Side-chain swaps in a minibinder against a Chloroflexota nucleotidyltransferase

A lone tryptophan sat on a strand of the target, a nucleotidyltransferase domain-containing protein from Chloroflexota, in a site that mixed hydrophobic and charged side chains. All structures and rankings here were computed predictions, and none was tested experimentally.

Target sequence: MISPEKMAEYRRTAQKRQATAVAKLDERFALGQTIARELADLLRADFGAEQVFLFGSLTDRDLFHTRSDIDLAAWGIAEGRYLAAVAAVTGHQTAFSVDLVRLVETEGIAL

Starting binder, 81 residues: EEEEEEEESVEVLEEVFDERIQALKDLFKIAKSPLLKEIIKAFIEKFIRSFSSAKSRRSKRAVLRKVRENEISFKKAIAQQ

Computed backbone of the complex, before any changes:
């Protein structure tokens, strides 16, 4: 028979473990946003990006999970530099997988 | 812990993927910002390529999850127009 005092102890322990897991996820979310900013700076400085946008689960804590990646879209990267930019953002760190899409102006039909 | 469902076939995953891509194309039509339209278009093209390149059910499922997460992100961006 479990005493009320023992049951209270079990509840406190379970609550502490859940709080720790939430805190770790919060820390990872903040880390992902920090890294996304670093990647945006790298893309602007080294690859001519004019604008960089963040999408996906790093935009909303409720969508975020431990295996979330960093989804970026960038304007201004020359086509010939795209693969180098992908390599640079992928190799910058290992905590997150990074997806980078290059935005292209397609309305300019030049003949 | 995550358990993989053995009931999903590649054909089912392909059907679900096509449905989600169509949902993204519908968001593209609704988006008013030319910039947002280009972002949605670029991600649609990337997801189609990623899904086609994914060889296992597990990797196809991973692409599909990313599509769903970005669909939500795009809906929020459209709502803020």
């Amino acid at each position: 028979m479990i005493s009320p005092e023992k049951m209270a102890e079990y509840r406190r322990t379970a609550q502490k473990r859940q709080a720790t897991a939430v805190a770790k996820l919060d820390e990872r979310f903040a880390l992902g946003q920090t890294i996304a900013r670093e990647l945006a700076d790298l893309l602007r400085a080294d690859f001519g990006a004019e604008q960089v946008f963040l999408f996906g689960s790093l935009t909303d804590r409720d969508l975020f999970h431990t295996r979330s990646d960093i989804d970026l879209a960038a304007w201004g990267i020359a086509e010939g530099r795209y693969l180098a930019a992908v390599a640079a953002v992928t190799g910058h760190q290992t905590a997150f997988s990074v997806d980078l899409v290059r935005l292209v102006e397609t309305e300019g039909i030049a003949l | 812990e995550e358990e993989e469902e053995e009931e999903e076939s590649v054909e089912v995953l392909e059907e679900v993927f096509d449905e989600r891509i169509q949902a993204l194309k519908d968001l593209f039509k609704i988006a008013k910002s030319p910039l947002l339209k280009e972002i949605i278009k670029a991600f649609i093209e990337k997801f189609i390529r990623s899904f086609s390149s994914a060889k296992s059910r597990r990797s196809k499922r991973a692409v599909l999850r990313k599509v769903r997460e970005n669909e939500i992100s795009f809906k929020k961006a459209i709502a803020q127009q």

The starting binder could not be placed reliably on the target. Each variant carried swaps in the binder and was compared with the parent, the best design up to that point.

A42F/F43E/E69R/F74Y ranked worse. The swaps altered bulk and charge across the second and third helices, but neither design had a dependable pose, so contacts offered no explanation.

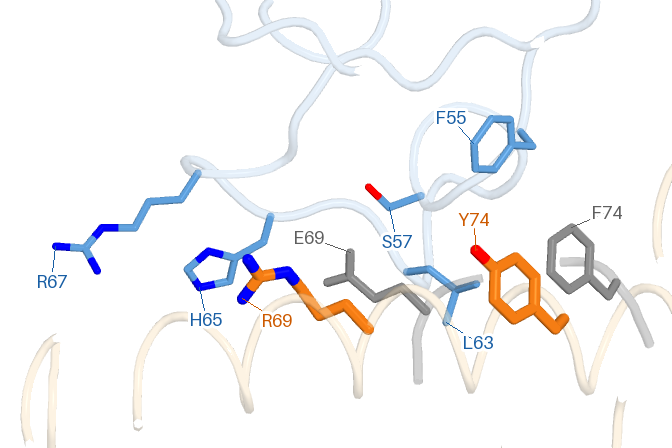
E69R/F74Y near target F55, S57 and H65, with old side chains gray, new ones orange and target residues blue. Each close-up shows one of several predicted models, with close polar atoms joined by dashes; a bond that most other predictions lack is treated as absent in the text.

F28Y/P34K ranked better and became the parent. A pose emerged in which K34, on the second helix, formed a salt bridge with target E105, while Y28 made no lasting contact. The added charge or the removal of proline may have helped, though neither was isolated.

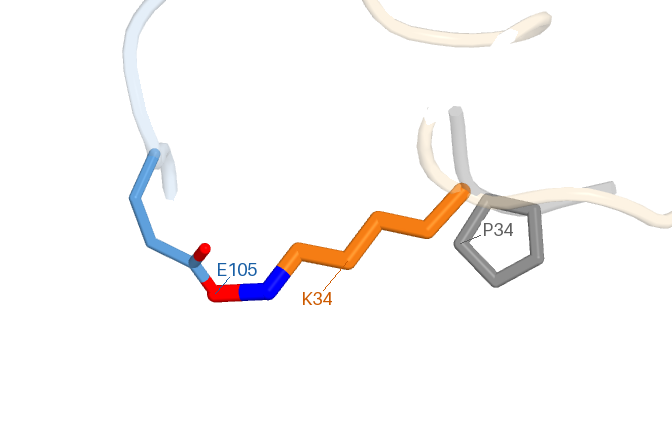
P34K beside target E105.

K66Y/F74I ranked far worse and left no reliable pose. On the parent's third helix, K66 had paired with target D69 and F74 had rested against target F55. Giving up both a complementary charge and an aromatic contact plausibly explained the drop.

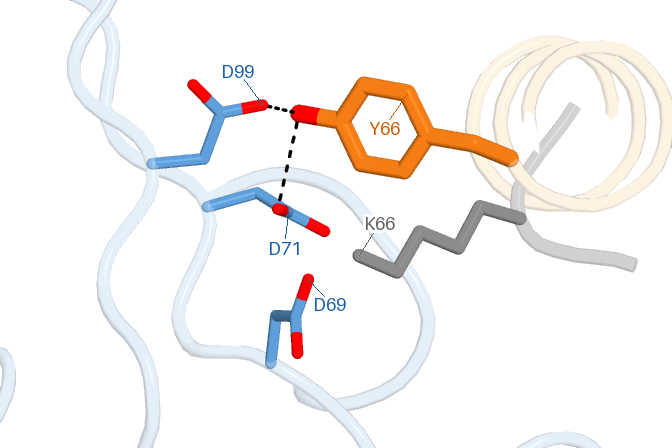
K66Y with target D69, D71 and D99.

A42Q/F43W ranked about level, and the parent stayed. Q42 kept the contact with target V101 and reached L103, while W43 added target L72 and D99 to its partners D71 and V101. Binder L36 lost target F55, and the wider coverage brought no net gain.

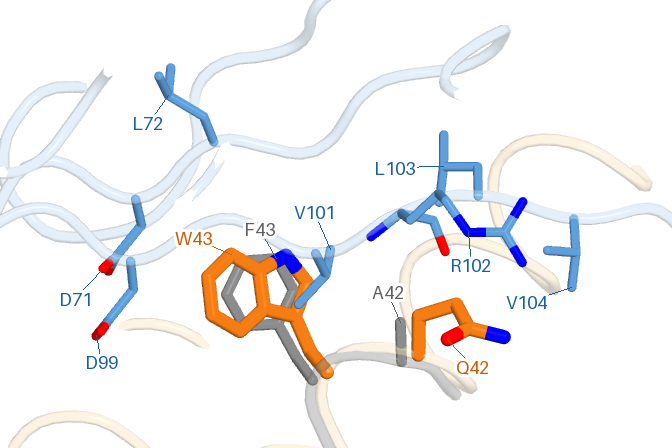
A42Q/F43W among target D71, L72, D99, V101 and L103.

I39W/A42I ranked worse, and the placement became uncertain. I39 had nestled among target F53, F55, A73 and L103, with A42 against V101. The larger side chains may have crowded this hydrophobic patch.

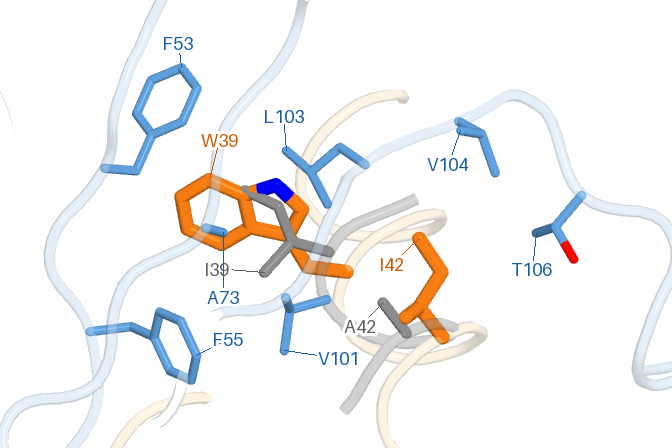
I39W/A42I with target F53, F55, A73, V101 and L103.

I39F/A77V also ranked worse, with no trustworthy pose. A77 had only grazed target F55. A second setback with a ring at binder position 39 suggested that its niche suited isoleucine, although both variants included another swap.

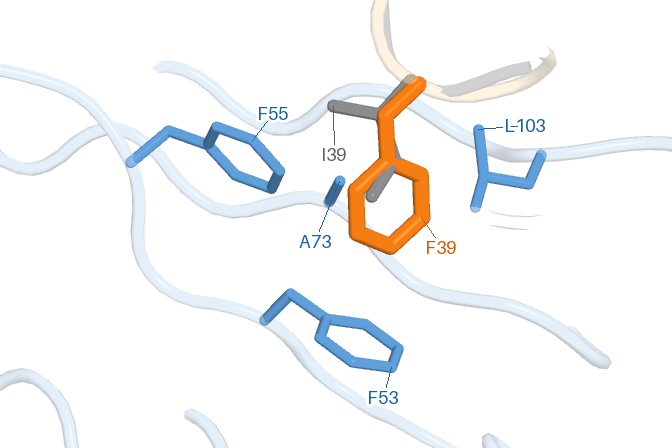
I39F among target F53, F55, A73 and L103.

L35A/K41I/E69M/N70Q ranked far worse and could not be placed. L35 had covered target F53 and W75, whereas K41 had only brushed T106. Binder E69 had hydrogen-bonded to target H65, and N70 to target D71 and the G56 backbone. Lost hydrophobic cover or disrupted polar contacts could each have contributed.

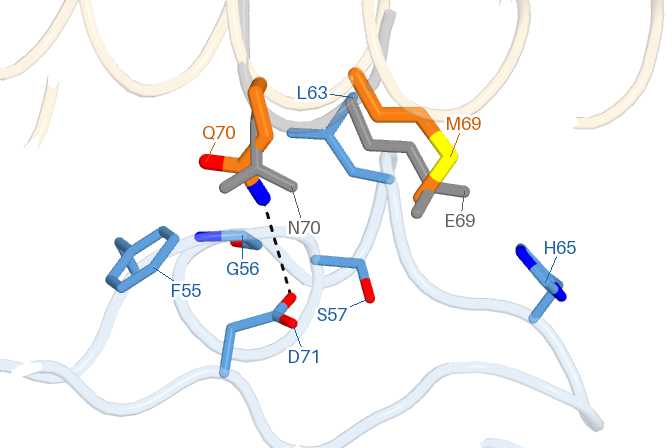
E69M/N70Q with target G56, S57, H65 and D71.

For Y28E/L36I/E69Y/S73D, the ranking was far worse, again without a settled pose. The swaps altered L36, which had touched target F55, and removed the acid facing target H65. They also put a charge where S73 had skimmed target F55, G56 and T59, perhaps an awkward place to shed water.

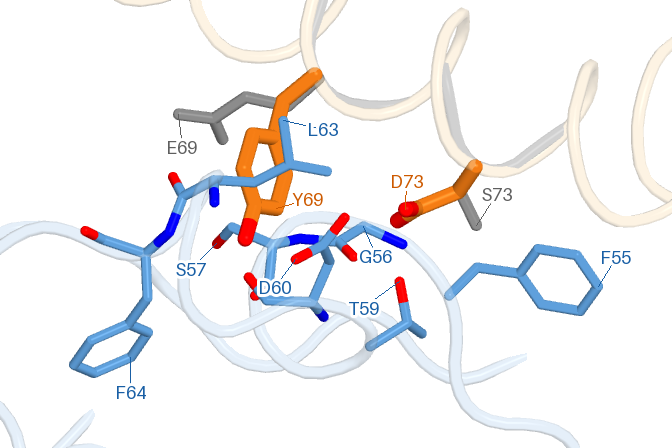
E69Y/S73D, laid onto the parent's pose, near target F55, G56, S57 and T59.

L35I/E38L/K41A/E69D ranked far better and was carried forward. The pose shifted, and L38 lay against target W75, where its nonpolar side chain suited the ring; E38 had instead hydrogen-bonded to target T106. I35 kept target F53, A41 grazed I109, and the shorter acid D69 still bonded to H65. Binder Y28, F43 and S73 gained contacts with target L111, F55 and G56, respectively, while L36 and I39 lost some. No single swap could be credited.

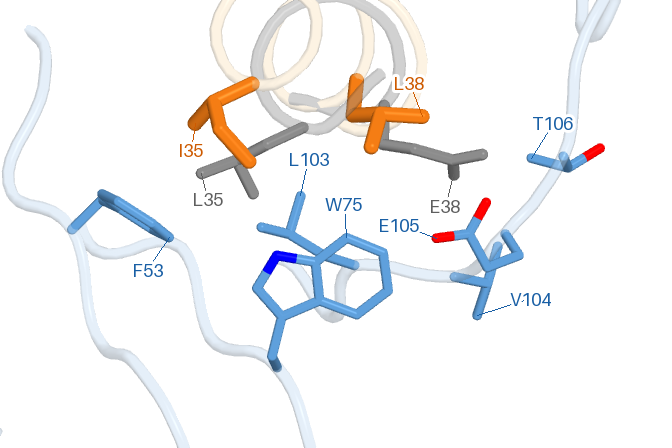
L35I/E38L with target F53, W75 and T106.

E5D/S50R ranked better and replaced the parent. S50 had made no stable contact, but the long, positive R50 formed a salt bridge with target D99, and binder K46 gained a hydrogen bond to the target L100 backbone. Position 5 stayed off the interface, making arginine the likelier cause.

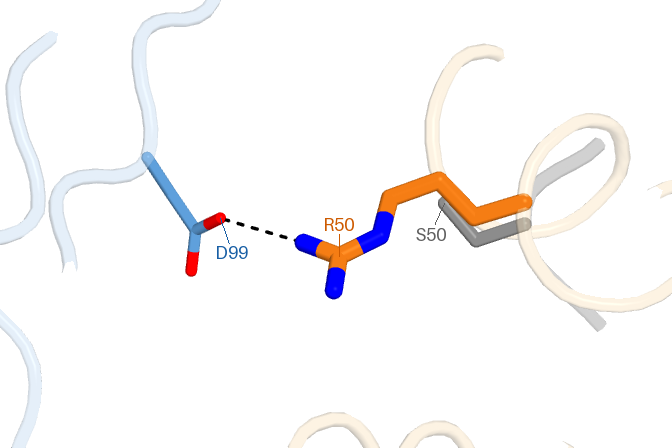
S50R beside target D99.

E1S/V16K/F43M/I72A ranked better and was adopted in turn. F43 had touched target F55, whereas the flexible M43 spanned both F55 and V101. Binder I35, I44 and K46 gained contacts with target W75, L111 and D99, respectively. Positions 1 and 16 had no regular partners, and position 72 only skimmed target L63 before and after. Methionine's fit was a plausible but unisolated explanation.

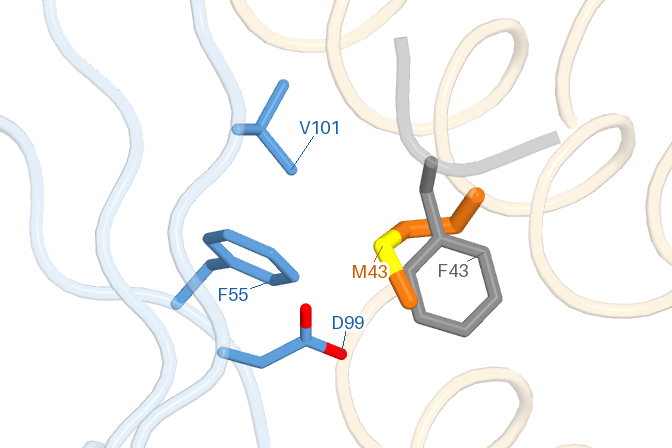
F43M with target F55, D99 and V101.

K34R/K46E/S73H/K76R ranked far worse. K46 had hydrogen-bonded to target Y82, paired with D99 and leaned on V101. E46 lost all of these and was probably repelled by that aspartate. New contacts did not compensate: R34 reached target E105, which K34 no longer held, H73 added F55 and T59, and R76 added D62 to its pairing with D60.

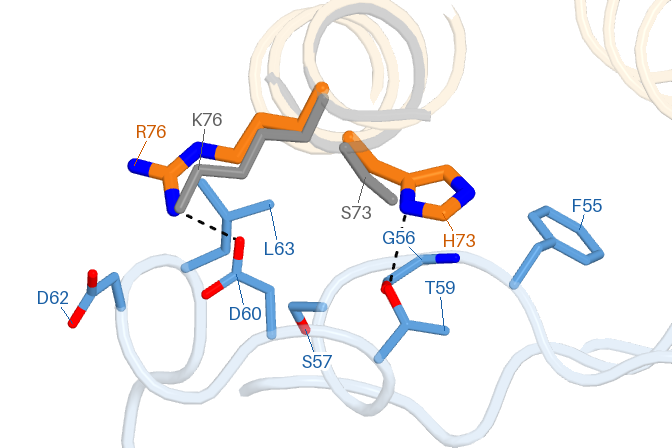
S73H/K76R with target F55, G56, T59, D60, D62 and L63.

I35L/L38A/K46R/A72I likewise ranked far worse. L35 lost target W75, and A38 offered that ring less surface. R46 kept target D99 and V101 but not Y82. I72 pressed on target L63, while binder D69 lost its hold on H65. The damage could have arisen at either end of the interface.

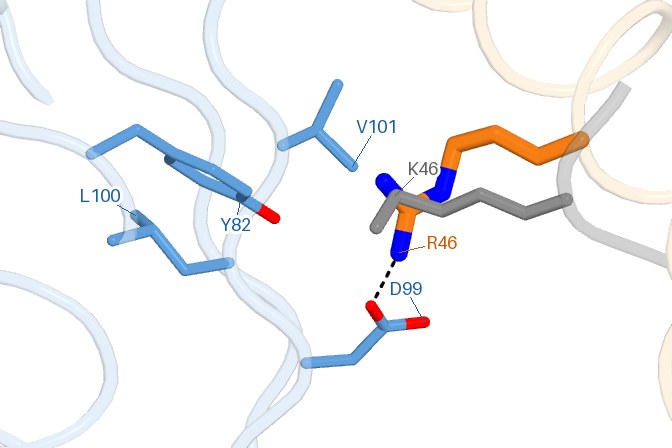
K46R with target Y82, D99 and V101.

S9P/A41G/K46I/S73A ranked about the same, leaving the parent in place. I46 gave up target Y82 and D99 and only grazed V101. A73 still touched target G56 but lost the backbone hydrogen bond, and the binder's contacts with target L111 disappeared. These interactions therefore seemed dispensable, and the loss of lysine alone was unlikely to explain the earlier drops.

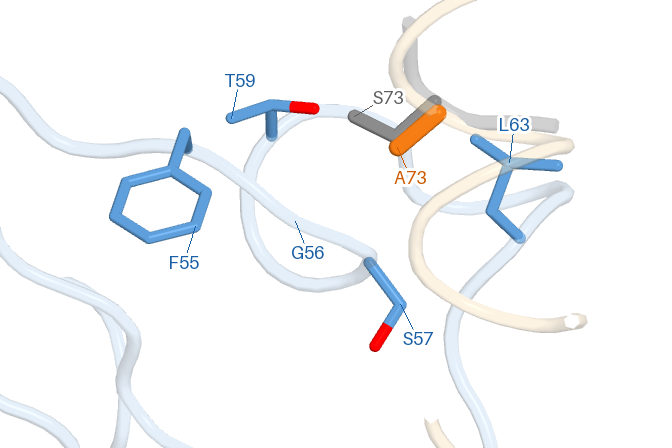
S73A near target F55, G56 and T59.

K34P/A72I ranked far worse. Position 34 had no lasting partner in either design, and position 72 still only brushed target L63, but binder D69 no longer lay against H65. Proline may have disturbed the second helix, or isoleucine may have displaced the third, although earlier parents had carried I72. The contacts did little to explain so large a drop.

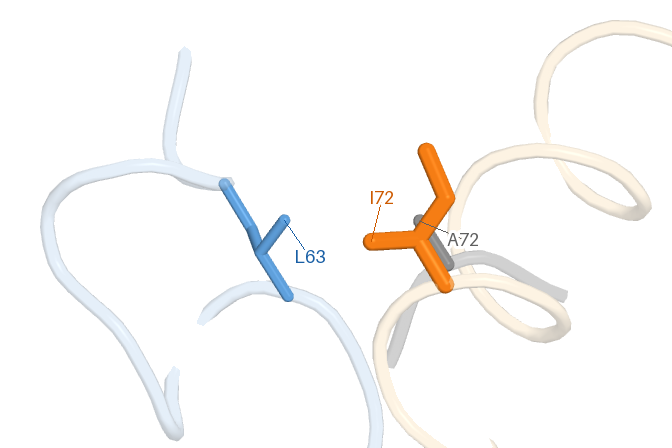
A72I beside target L63.

K29N/I30L left the ranking essentially unchanged and was not kept. Both positions lay on the first helix, clear of the target, and the loss of binder I44's contact with target L111 had no evident cost.

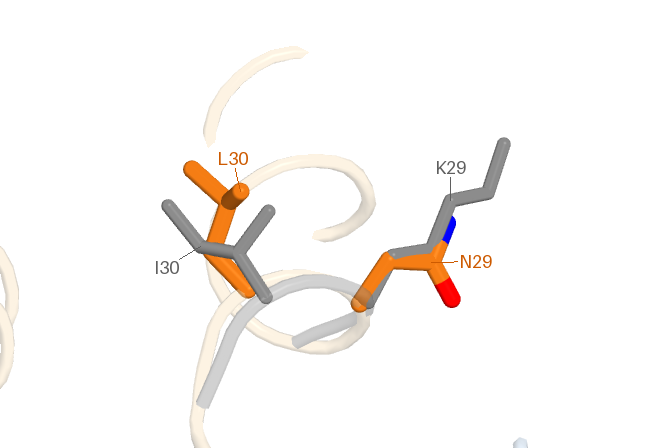
K29N/I30L, with no target residue close enough to be drawn.

The best design was the one produced by E1S/V16K/F43M/I72A, which also inherited F28Y/P34K, L35I/E38L/K41A/E69D and E5D/S50R. It ranked far better than the start and had a confidently predicted interface.

Final binder: SEEEDEEESVEVLEEKFDERIQALKDLYKIAKSKILKLIIAAMIEKFIRRFSSAKSRRSKRAVLRKVRDNEASFKKAIAQQ

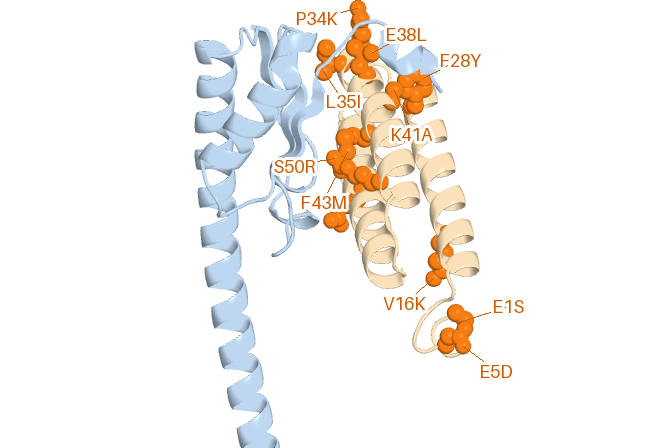
The final complex, with the target pale blue, the binder pale orange and side chains that differ from the start as orange spheres.

The predictions favored a hydrophobic face of moderate bulk on the binder's second helix. I35 and L38 covered target W75, with I35 also reaching F53, and I39 met target F55 and A73. A42 and M43 met target V101, while M43 and the third helix's aromatic F74 lay against target F55. Around this core, they favored positive side chains facing target aspartates: R50 and the more replaceable K46 at D99, K66 at D69 and D71, and K76 at D60. They also favored a short acid at binder position 69, facing target H65, and small residues at binder positions 72 and 73.

The changes to avoid, as predicted, were rings at binder position 39, proline at 34, less hydrophobic bulk at 35 or 38, an acid at 46, charge or bulk at 73, and loss of K66, F74 or the acid at 69. Because swaps always came in groups, each of these preferences remained an inference.